# Varying a minibinder against the exosome protein Rrp4

The target was the exosome complex component Rrp4 from Methanothermus fervidus, possibly a single domain of it: MLFVKERDIVVPGEKLAGNDYIAGRGTFIEEDKIYSSVVGLVSIKGKRIEVIPLQGKYIPKKNDSVIGKVVDVKFARWIVDIRSPYSAILPVSEVIDKGKKNLEEIFGIGDTLFLKIIEVDEVKKVKLGLHEGGPIKLEGGTLAYITPSKVPRVIGRKGSMIKMLKKLTNCEILLGQNGVIWVKGDKKMEEIVKRALEMIDREAHTSGLTDRVKEFIIRSIE

The starting design was a 64-residue minibinder with three helices: MSEKEKKRLRITKIIIESLKKQYKKFKEEGGNNPKKFFEEFFKEMRESVDEELYRYILLVVSFL

A model of the two together, with the target as the first chain:
Amino acid sequence: MLFVKERDIVVPGEKLAGNDYIAGRGTFIEEDKIYSSVVGLVSIKGKRIEVIPLQGKYIPKKNDSVIGKVVDVKFARWIVDIRSPYSAILPVSEVIDKGKKNLEEIFGIGDTLFLKIIEVDEVKKVKLGLHEGGPIKLEGGTLAYITPSKVPRVIGRKGSMIKMLKKLTNCEILLGQNGVIWVKGDKKMEEIVKRALEMIDREAHTSGLTDRVKEFIIRSIE
Amino acid sequence: MSEKEKKRLRITKIIIESLKKQYKKFKEEGGNNPKKFFEEFFKEMRESVDEELYRYILLVVSFL
């Protein structure tokens, strides 16, 4: 007997199924019933029930900015990887074309896009759209990755951290709230920014971080 | 013609050209089930566009 549906979000201690199911990852058995041990997504495969943990993953939210990669081109939409357990699509209706003939001419597999989340539905499907103004397709540069929950620390109070990173390295830097960061500039400076972001990711909870990152960058430029 | 109508025609043209390109590739890769190919196309259309645009796409495809 099931008490939840495929792709429901559950919390620790929530009842999932009776003893006619097999407990899998992210679950435990108590009194012949199956419960979730984590916050996660329900996955049901035959008689096996699992909970896929959401800890440390990007959880899409309306109006978030994300950086994603096109992984498939459909008839009327692109499938975009946004580093999330949720699936994400960009509908052709959200795109302002400039005389392109088909979807692949607009964006192809492997393209890196700077996007906005316009909707997250009840079955955890993400609808993407374009920002008003600014870049859409990101060309050149490099990508860095951090824990999504630490993106606010990369920004810093009133943007102090991100402004300092840009000023010292003369790089263009775009942040996705999904923890994907695009960096474009001189190749040496791109690598310095990537190392600085790793330091921020590692030390986000500590005091004095902004000064340490600044010192690291200045010493690295020499 | 209104800006809304111009956008709908442009979207339809892009979808139809994408259909043609993907069908050509499907045939080149040895595809032998065109019924299933078009079933997948119309399934995506029903999920992606409103009923009025869907009917228009259906009409346009019938002339191909």
């Amino acid at each position: 007997m099931l008490f939840v549906k495929e792709r429901d979000i559950v919390v620790p201690g929530e009842k999932l199924a009776g003893n006619d199911y097999i407990a899998g990852r992210g679950t435990f058995i108590e009194e012949d019933k199956i419960y979730s041990s984590v916050v996660g997504l329900v996955s049901i495969k035959g008689k096996r029930i699992e909970v896929i943990p959401l800890q440390g993953k990007y959880i899409p939210k309306k109006n978030d900015s994300v950086i994603g990669k096109v992984v498939d081109v459909k008839f009327a939409r692109w499938i975009v990887d946004i580093r999330s357990p949720y699936s994400a699509i960009l509908p052709v209706s959200e795109v302002i074309d400039k005389g392109k003939k088909n979807l692949e001419e607009i964006f192809g597999i492997g393209d890196t896009l700077f996007l906005k989340i316009i909707e997250v539905d009840e079955v955890k499907k993400v609808k993407l759209g374009l920002h008003e103004g600014g870049p859409i397709k990101l060309e050149g540069g490099t990508l860095a990755y951090i824990t999504p929950s630490k993106v606010p620390r990369v920004i810093g109070r009133k943007g102090s951290m991100i402004k300092m990173l840009k000023k010292l390295t003369n790089c263009e830097i775009l942040l996705g709230q999904n923890g994907v960061i695009w960096v474009k500039g001189d190749k040496k400076m791109e690598e310095i920014v990537k190392r600085a972001l790793e330091m921020i990711d590692r030390e986000a909870h500590t005091s004095g971080l902004t000064d340490r990152v600044k010192e690291f960058i200045i010493r690295s430029i020499e | 013609m209104s800006e809304k109508e111009k956008k709908r025609l442009r979207i339809t043209k892009i979808i139809i050209e994408s259909l043609k390109k993907q069908y050509k590739k499907f045939k080149e890769e040895g595809g032998n089930n065109p019924k299933k190919f078009f079933e997948e196309f119309f399934k995506e259309m029903r999920e992606s566009v409103d009923e009025e645009l869907y009917r228009y796409i259906l009409l346009v495809v019938s002339f191909l």

The site joined two stretches of Rrp4. One ran from V73 to R77 and included a loop bearing the aromatic F75. The other ran from P91 to I106 and mixed hydrophobic residues, such as V92, I96 and L103, with charged ones. The binder's first helix reached both stretches, while its second lay along the F75 loop.

All structures and outcomes here came from computation, not experiment. Each trial added one or more mutations to the baseline, meaning the best design up to that point, and was compared with it.

## Around the target's F75 and L103

Trial 1 combined I14E, E44W and M45W. The binder's I14 had rested against the target's N102 and L103, and M45 against F75 and A76. E44 had hydrogen-bonded to the backbone of the target's F75 and A76 and formed a salt bridge with R77. Carrying these mutations, the modelled complex appeared far less stable than the baseline. No reliable binding arrangement emerged. A new charge at a hydrophobic contact, lost hydrogen bonds and added bulk could each have contributed.

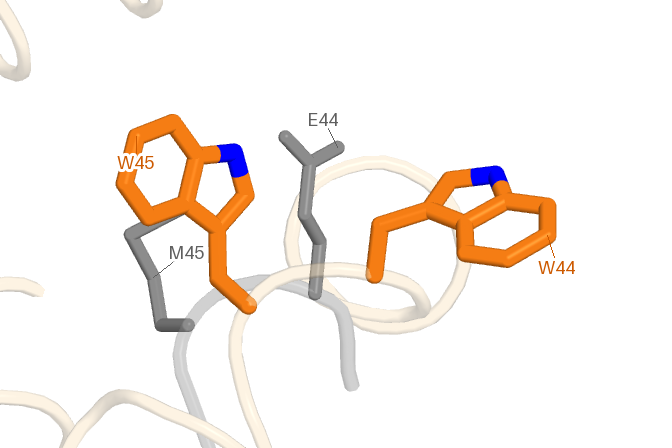
E44W and M45W with the old binder laid onto the new pose, old side chains in gray and new in orange; target residues, blue in other close-ups, are too distant to be drawn. In every panel, a dashed line is a polar contact in that particular model; only those that persist from model to model count as bonds in the text.

Trial 2 made M45K alone, replacing the methionine that lay against the target's F75 and A76. With this mutation, affinity was expected to fall sharply. The binder could no longer be placed with confidence. Lysine is about as long and flexible as methionine, so the likely problem was its charge in a nonpolar spot.

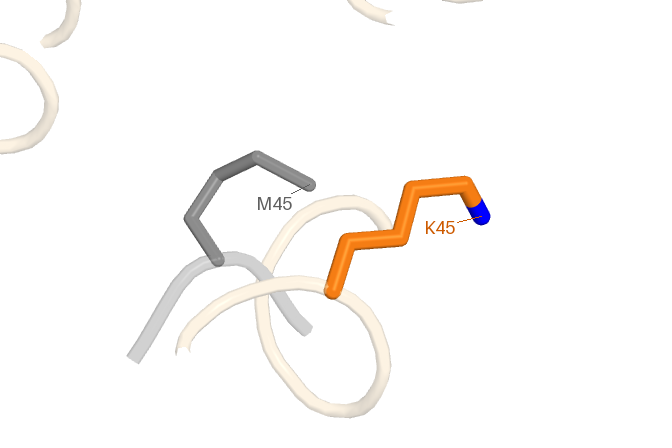
M45K with the old binder laid onto the new pose and no target residue near enough to draw.

Trial 3 brought together I14N, Q22F and F41A. I14 had touched the target's N102 and L103, while Q22 and F41 had flanked F75, with Q22 also hydrogen-bonding to the backbone of K74. Under these mutations, predicted affinity went far down, and the binder's position became uncertain. Removing hydrophobic side chains from both contacting helices was a plausible cause, though no single mutation could be blamed.

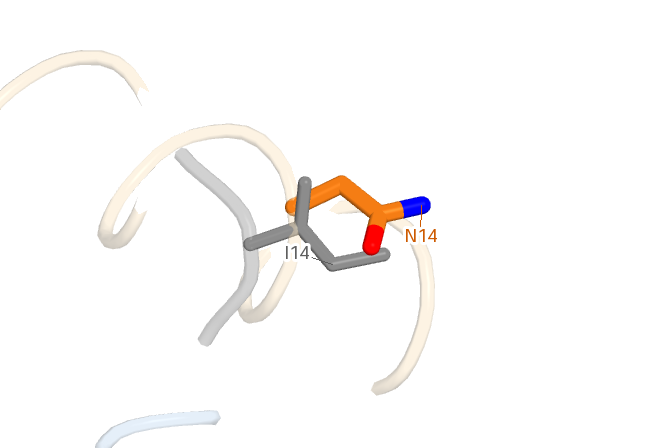
I14N with the old binder superimposed on the new pose and no target residue within drawing range.

## The loop after helix 2

Trial 4 tried V49L, at a binder loop residue with no lasting contact with Rrp4. The mutation was predicted to weaken binding. Leucine made no steady contact either, but the interface shifted. The binder's R10 moved against the like-charged target residue K98, and I11 reached I96. Meanwhile K7 lost its hydrogen bond to the target's S93, I15 left V92, and M45 left A76. The larger side chain may have altered how the helices sat together.

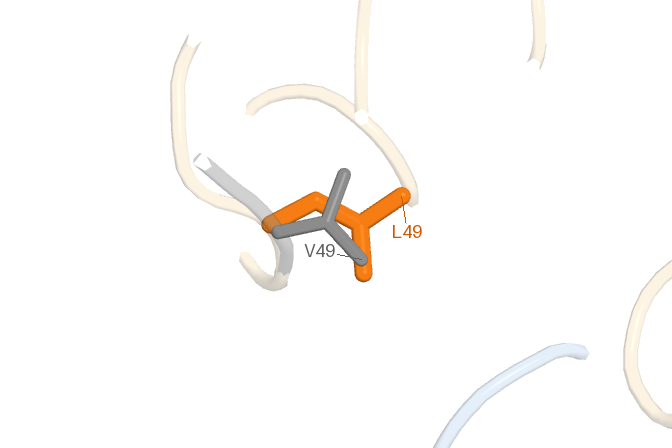
V49L, with no target residue close enough to show.

## Along helix 1

Trial 5 made S18K, replacing a serine that hydrogen-bonded to the backbone of the target's L103. With lysine there, the computed complex looked far less stable than the baseline and had no dependable geometry. Serine can bond to a backbone at close quarters, where a long, charged side chain probably did not fit.

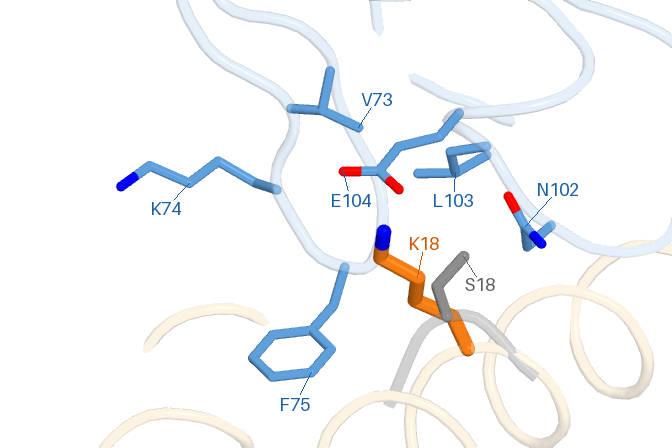
S18K among the target's V73, K74, F75, N102, L103 and E104.

Trial 6 tested R10G, removing an arginine that only grazed the target's D97. Affinity was expected to stay about where it was, and the baseline was kept. Glycine had no steady target contact, which suggested that the arginine had contributed little in this design.

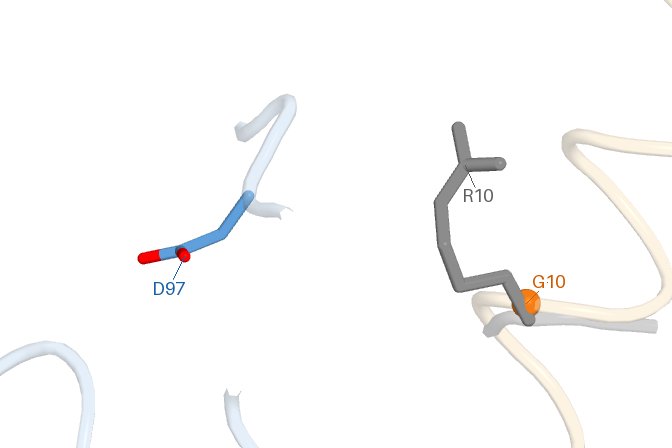
R10G beside the target's D97.

Trial 7 introduced K13Y, at a lysine that just brushed the target's K101. Under this mutation, predicted affinity dropped steeply, and no trustworthy placement of the binder remained. The faint original contact did not explain so large an effect.

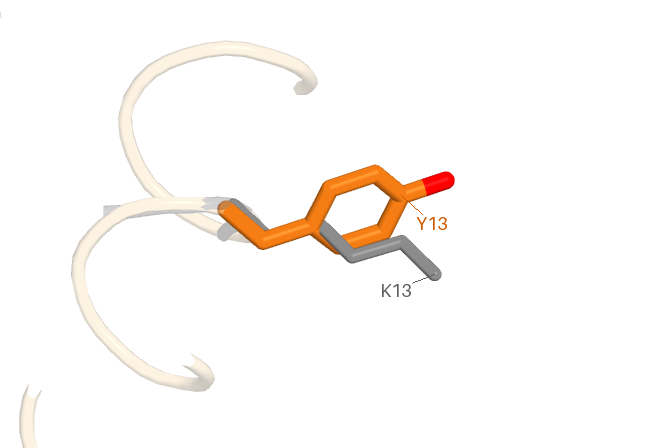
K13Y with the old binder laid onto the new pose and no target residue close enough to appear.

## Near the target's A76, R77 and S93

Trial 8 paired S48T with F63L. S48, at the end of helix 2, had lightly touched the target's A76 and R77, while F63 in helix 3 had no regular target contact. The pair slightly strengthened predicted binding, and both mutations entered the baseline. T48 nestled against the target's A76, R77 and P91 and hydrogen-bonded to R77, while L63 stayed off the interface. Elsewhere, the binder's I14 lost contact with L103, and E44 lost its salt bridge to R77. Threonine keeps serine's hydroxyl and adds a methyl group that may have filled a gap, but this trial could not separate the two mutations.

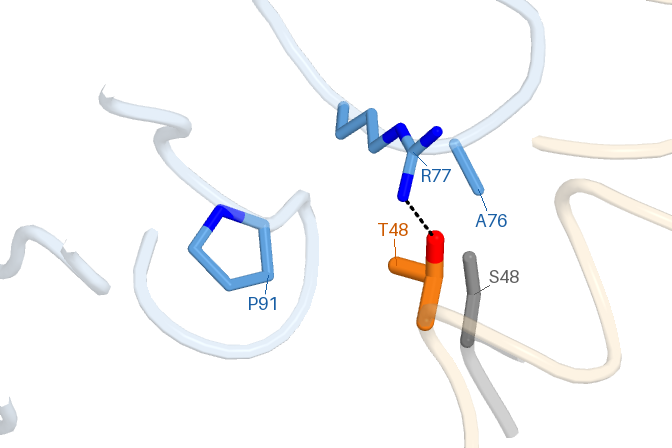
S48T with the target's A76, R77 and P91.

Trial 9 combined S18K, Q22L and M45I. S18 and Q22 had bonded to the target's backbone at L103 and K74 respectively, and M45 had leaned on F75 and A76. Carrying all three, the modelled complex appeared far less stable than the new baseline, with no convincing pose. S18K had been very damaging alone and may have been enough here, so little could be concluded about the other two.

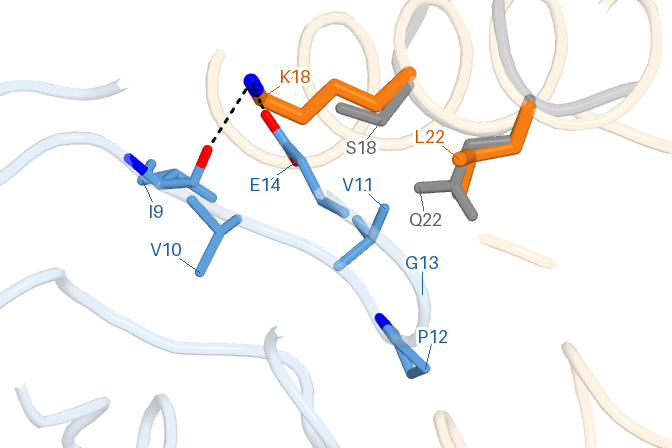
S18K and Q22L with the old binder laid onto the new pose, near the target's I9, V10, V11, P12, G13 and E14.

Trial 10 made K7R, at a lysine hydrogen-bonded to the backbone of the target's S93. Affinity was expected to remain much the same, so the mutation was not kept. Arginine preserved the bond and reached the target's I96, as did the binder's R10 and I11, while S18 met F75. Either basic side chain seemed able to serve, and the added contacts brought no clear benefit.

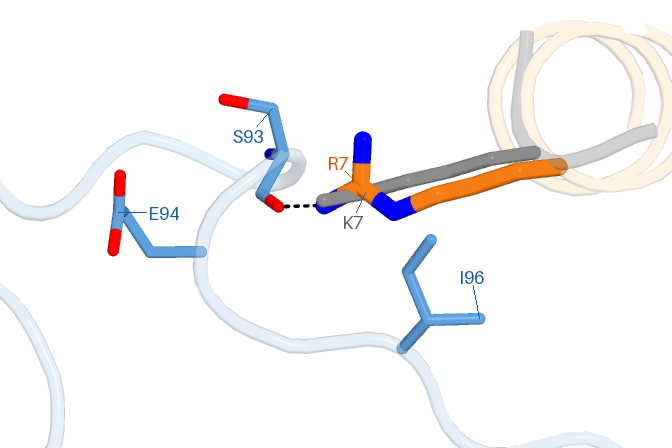
K7R with the target's S93, E94 and I96.

## Both sides of the F75 loop

Trial 11 joined E40A and E44Y. E40 had only skimmed the target's F75, whereas E44 had lain against K74, F75 and R77 and hydrogen-bonded to the backbone from F75 to R77. Under this pair, computed affinity went far down, and the binder had no well-defined position. A carboxylate can accept hydrogen bonds from neighboring backbone NH groups in a way tyrosine cannot match. That made E44Y a reasonable suspect, though E40A could also have mattered.

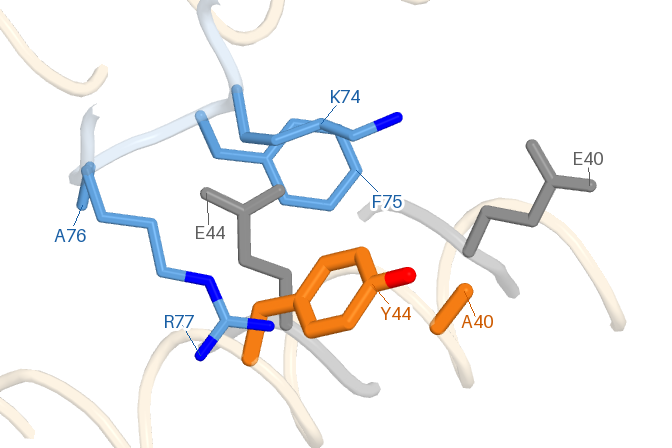
E44Y and E40A with the target's K74, F75, A76 and R77.

Trial 12 tested Q22M. The glutamine had touched the target's F75 and hydrogen-bonded to the backbone of K74. Q22M was predicted to strengthen binding and was carried forward. Methionine gave up the hydrogen bond but lay against both K74 and F75. A flexible, unbranched chain with more nonpolar surface probably suited this spot better than an amide did.

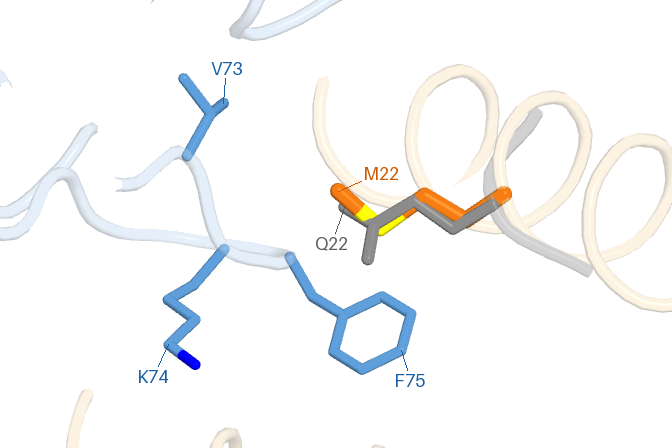
Q22M with the target's V73, K74 and F75.

Trial 13 combined K7R with M22K. K7 had bonded to the backbone of the target's S93, and M22 had rested on K74 and F75. With both mutations, the modelled complex appeared about as stable as the baseline, which stayed in place. R7 again kept its bond and reached the target's I96. K22 retained methionine's contacts and added a hydrogen bond to the backbone of V73. Elsewhere, the binder's I14 met I106, S18 met F75, and E44 regained its salt bridge to R77. Since K7R alone had been neutral, lysine's hydrocarbon stem seemed a fair substitute for methionine.

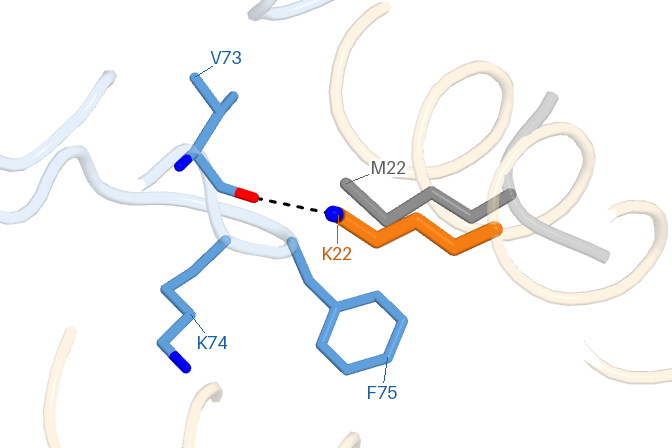
M22K beside the target's V73, K74 and F75.

## Helix 1 and the target's V92 to K98

Trial 14 made R10I, M22K and E51K. In this baseline, R10 formed a salt bridge with the target's D97, M22 lay on K74 and F75, and E51 had no steady partner on Rrp4. With these mutations, affinity was expected to rise slightly, and all three were kept. I10 settled against the target's K98, K22 again bonded to the backbone of V73, and I14 gained contact with I106. K51 remained off the interface. Isoleucine may have been a better neighbor for K98 than a positive arginine, but the gain could not be assigned to one mutation.

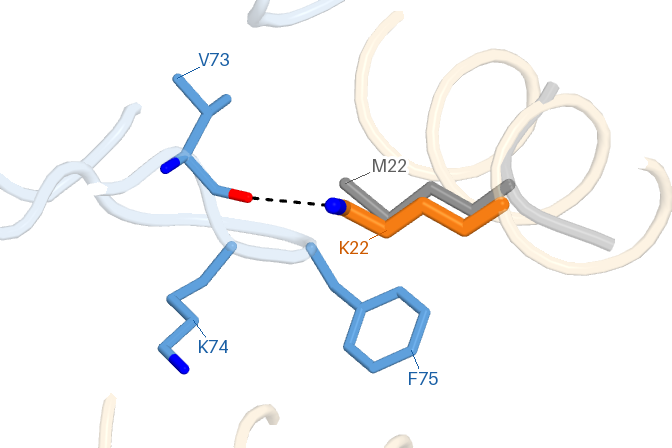
M22K in trial 14, with the target's V73, K74 and F75.

Trial 15 shortened two isoleucines with I15V and I57V. I15 had touched the target's A76 and V92, while I57 had no lasting target contact. The pair left predicted binding essentially unchanged and was not adopted. V15 held on to V92 alone, V57 stayed clear of Rrp4, and the binder's M45 lost touch with F75 and A76. A new contact between the binder's I11 and the target's V92 may have partly compensated.

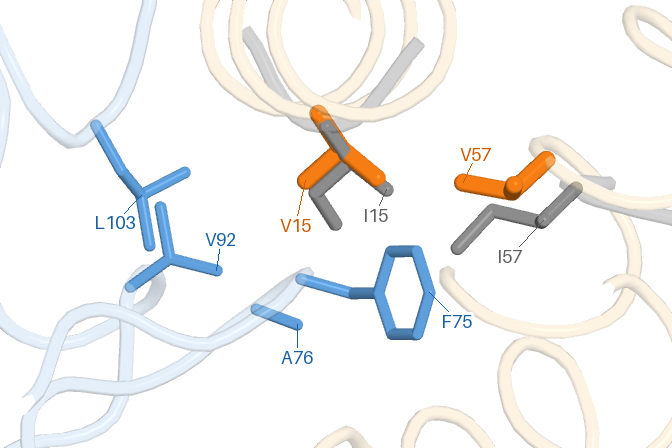
I15V and I57V, with the target's F75, A76, V92 and L103.

## Along helix 2

Trial 16 reversed a charge with E40R, at a glutamate in only glancing contact with the target's F75. Carrying it, the computed complex appeared far less stable than the baseline. Arginine scarcely touched F75 either, yet helix 1 shifted its contacts. I14 left the target's L103 and I106, S18 switched its backbone bond from L103 to F75, and K22 formed a salt bridge with E104. The harm was probably indirect, as the contacts at position 40 did not account for it.

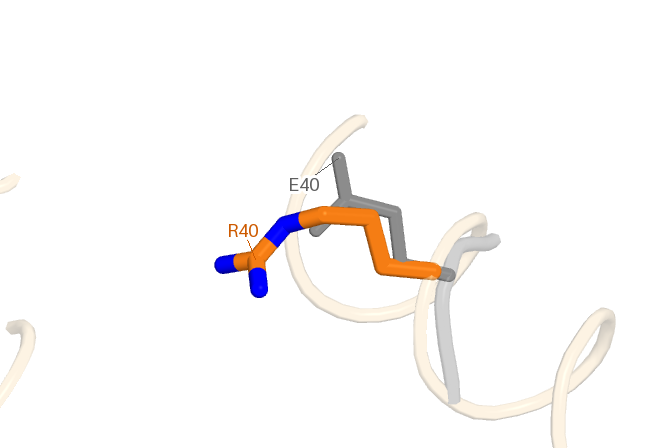
E40R, with no target residue near enough to be shown.

Trial 17 made T48S, removing the methyl group from the threonine that sat against the target's A76, R77 and P91 and hydrogen-bonded to R77. With serine restored, affinity was expected to decrease greatly, so threonine stayed. S48 made only faint contact with A76 and R77. The binder's I14 also left I106, although E44 recovered its salt bridge to R77. This isolated the value of T48 in this baseline, where its methyl likely both filled space and oriented the hydroxyl.

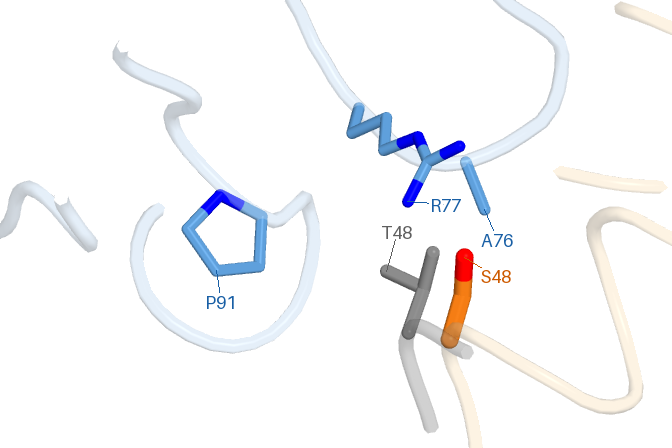
T48S with the target's A76, R77 and P91.

## The whole interface

The best design came from trial 14 and ranked far above the start in predicted binding, with a moderately confident interface. It differed from the start by R10I, Q22K, S48T, E51K and F63L.

Its sequence was: MSEKEKKRLIITKIIIESLKKKYKKFKEEGGNNPKKFFEEFFKEMRETVDKELYRYILLVVSLL

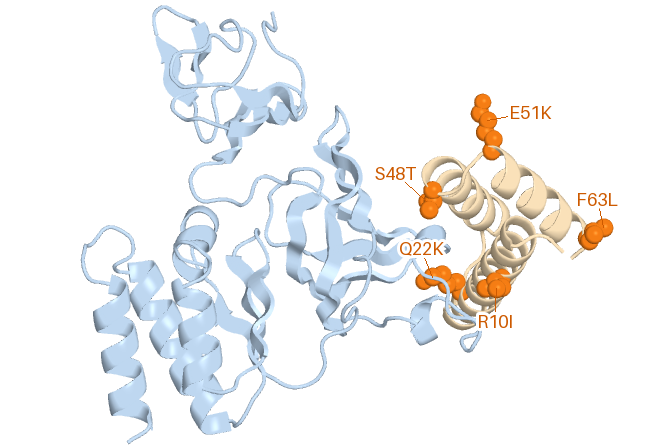
The final complex, with Rrp4 in pale blue, the binder in pale orange and the side chains that differ from the start as orange spheres.

The predictions favored a binder that surrounded the target's F75 with nonpolar side chains, here L19, F37, F41 and M45. Position 22 did best with a long, flexible methionine or lysine. On helix 2, the preferred design had glutamate at 44 to bond with the loop's backbone, E47 to pair with the target's R77, and threonine over serine at 48 to fit against A76, R77 and P91.

Across the rest of the site, the favored helix 1 offered isoleucines at 10, 11, 14 and 15, a small serine at 18 for the backbone of the target's L103, and K21 opposite E104. Positions 7, 10 and 15 tolerated some change. The predictions argued against lysine at 18 or 45 and, less directly, against combinations that made 14 polar or 44 aromatic. They also disfavored K13Y, E40R and V49L, so a residue with little or no target contact was not necessarily free to vary.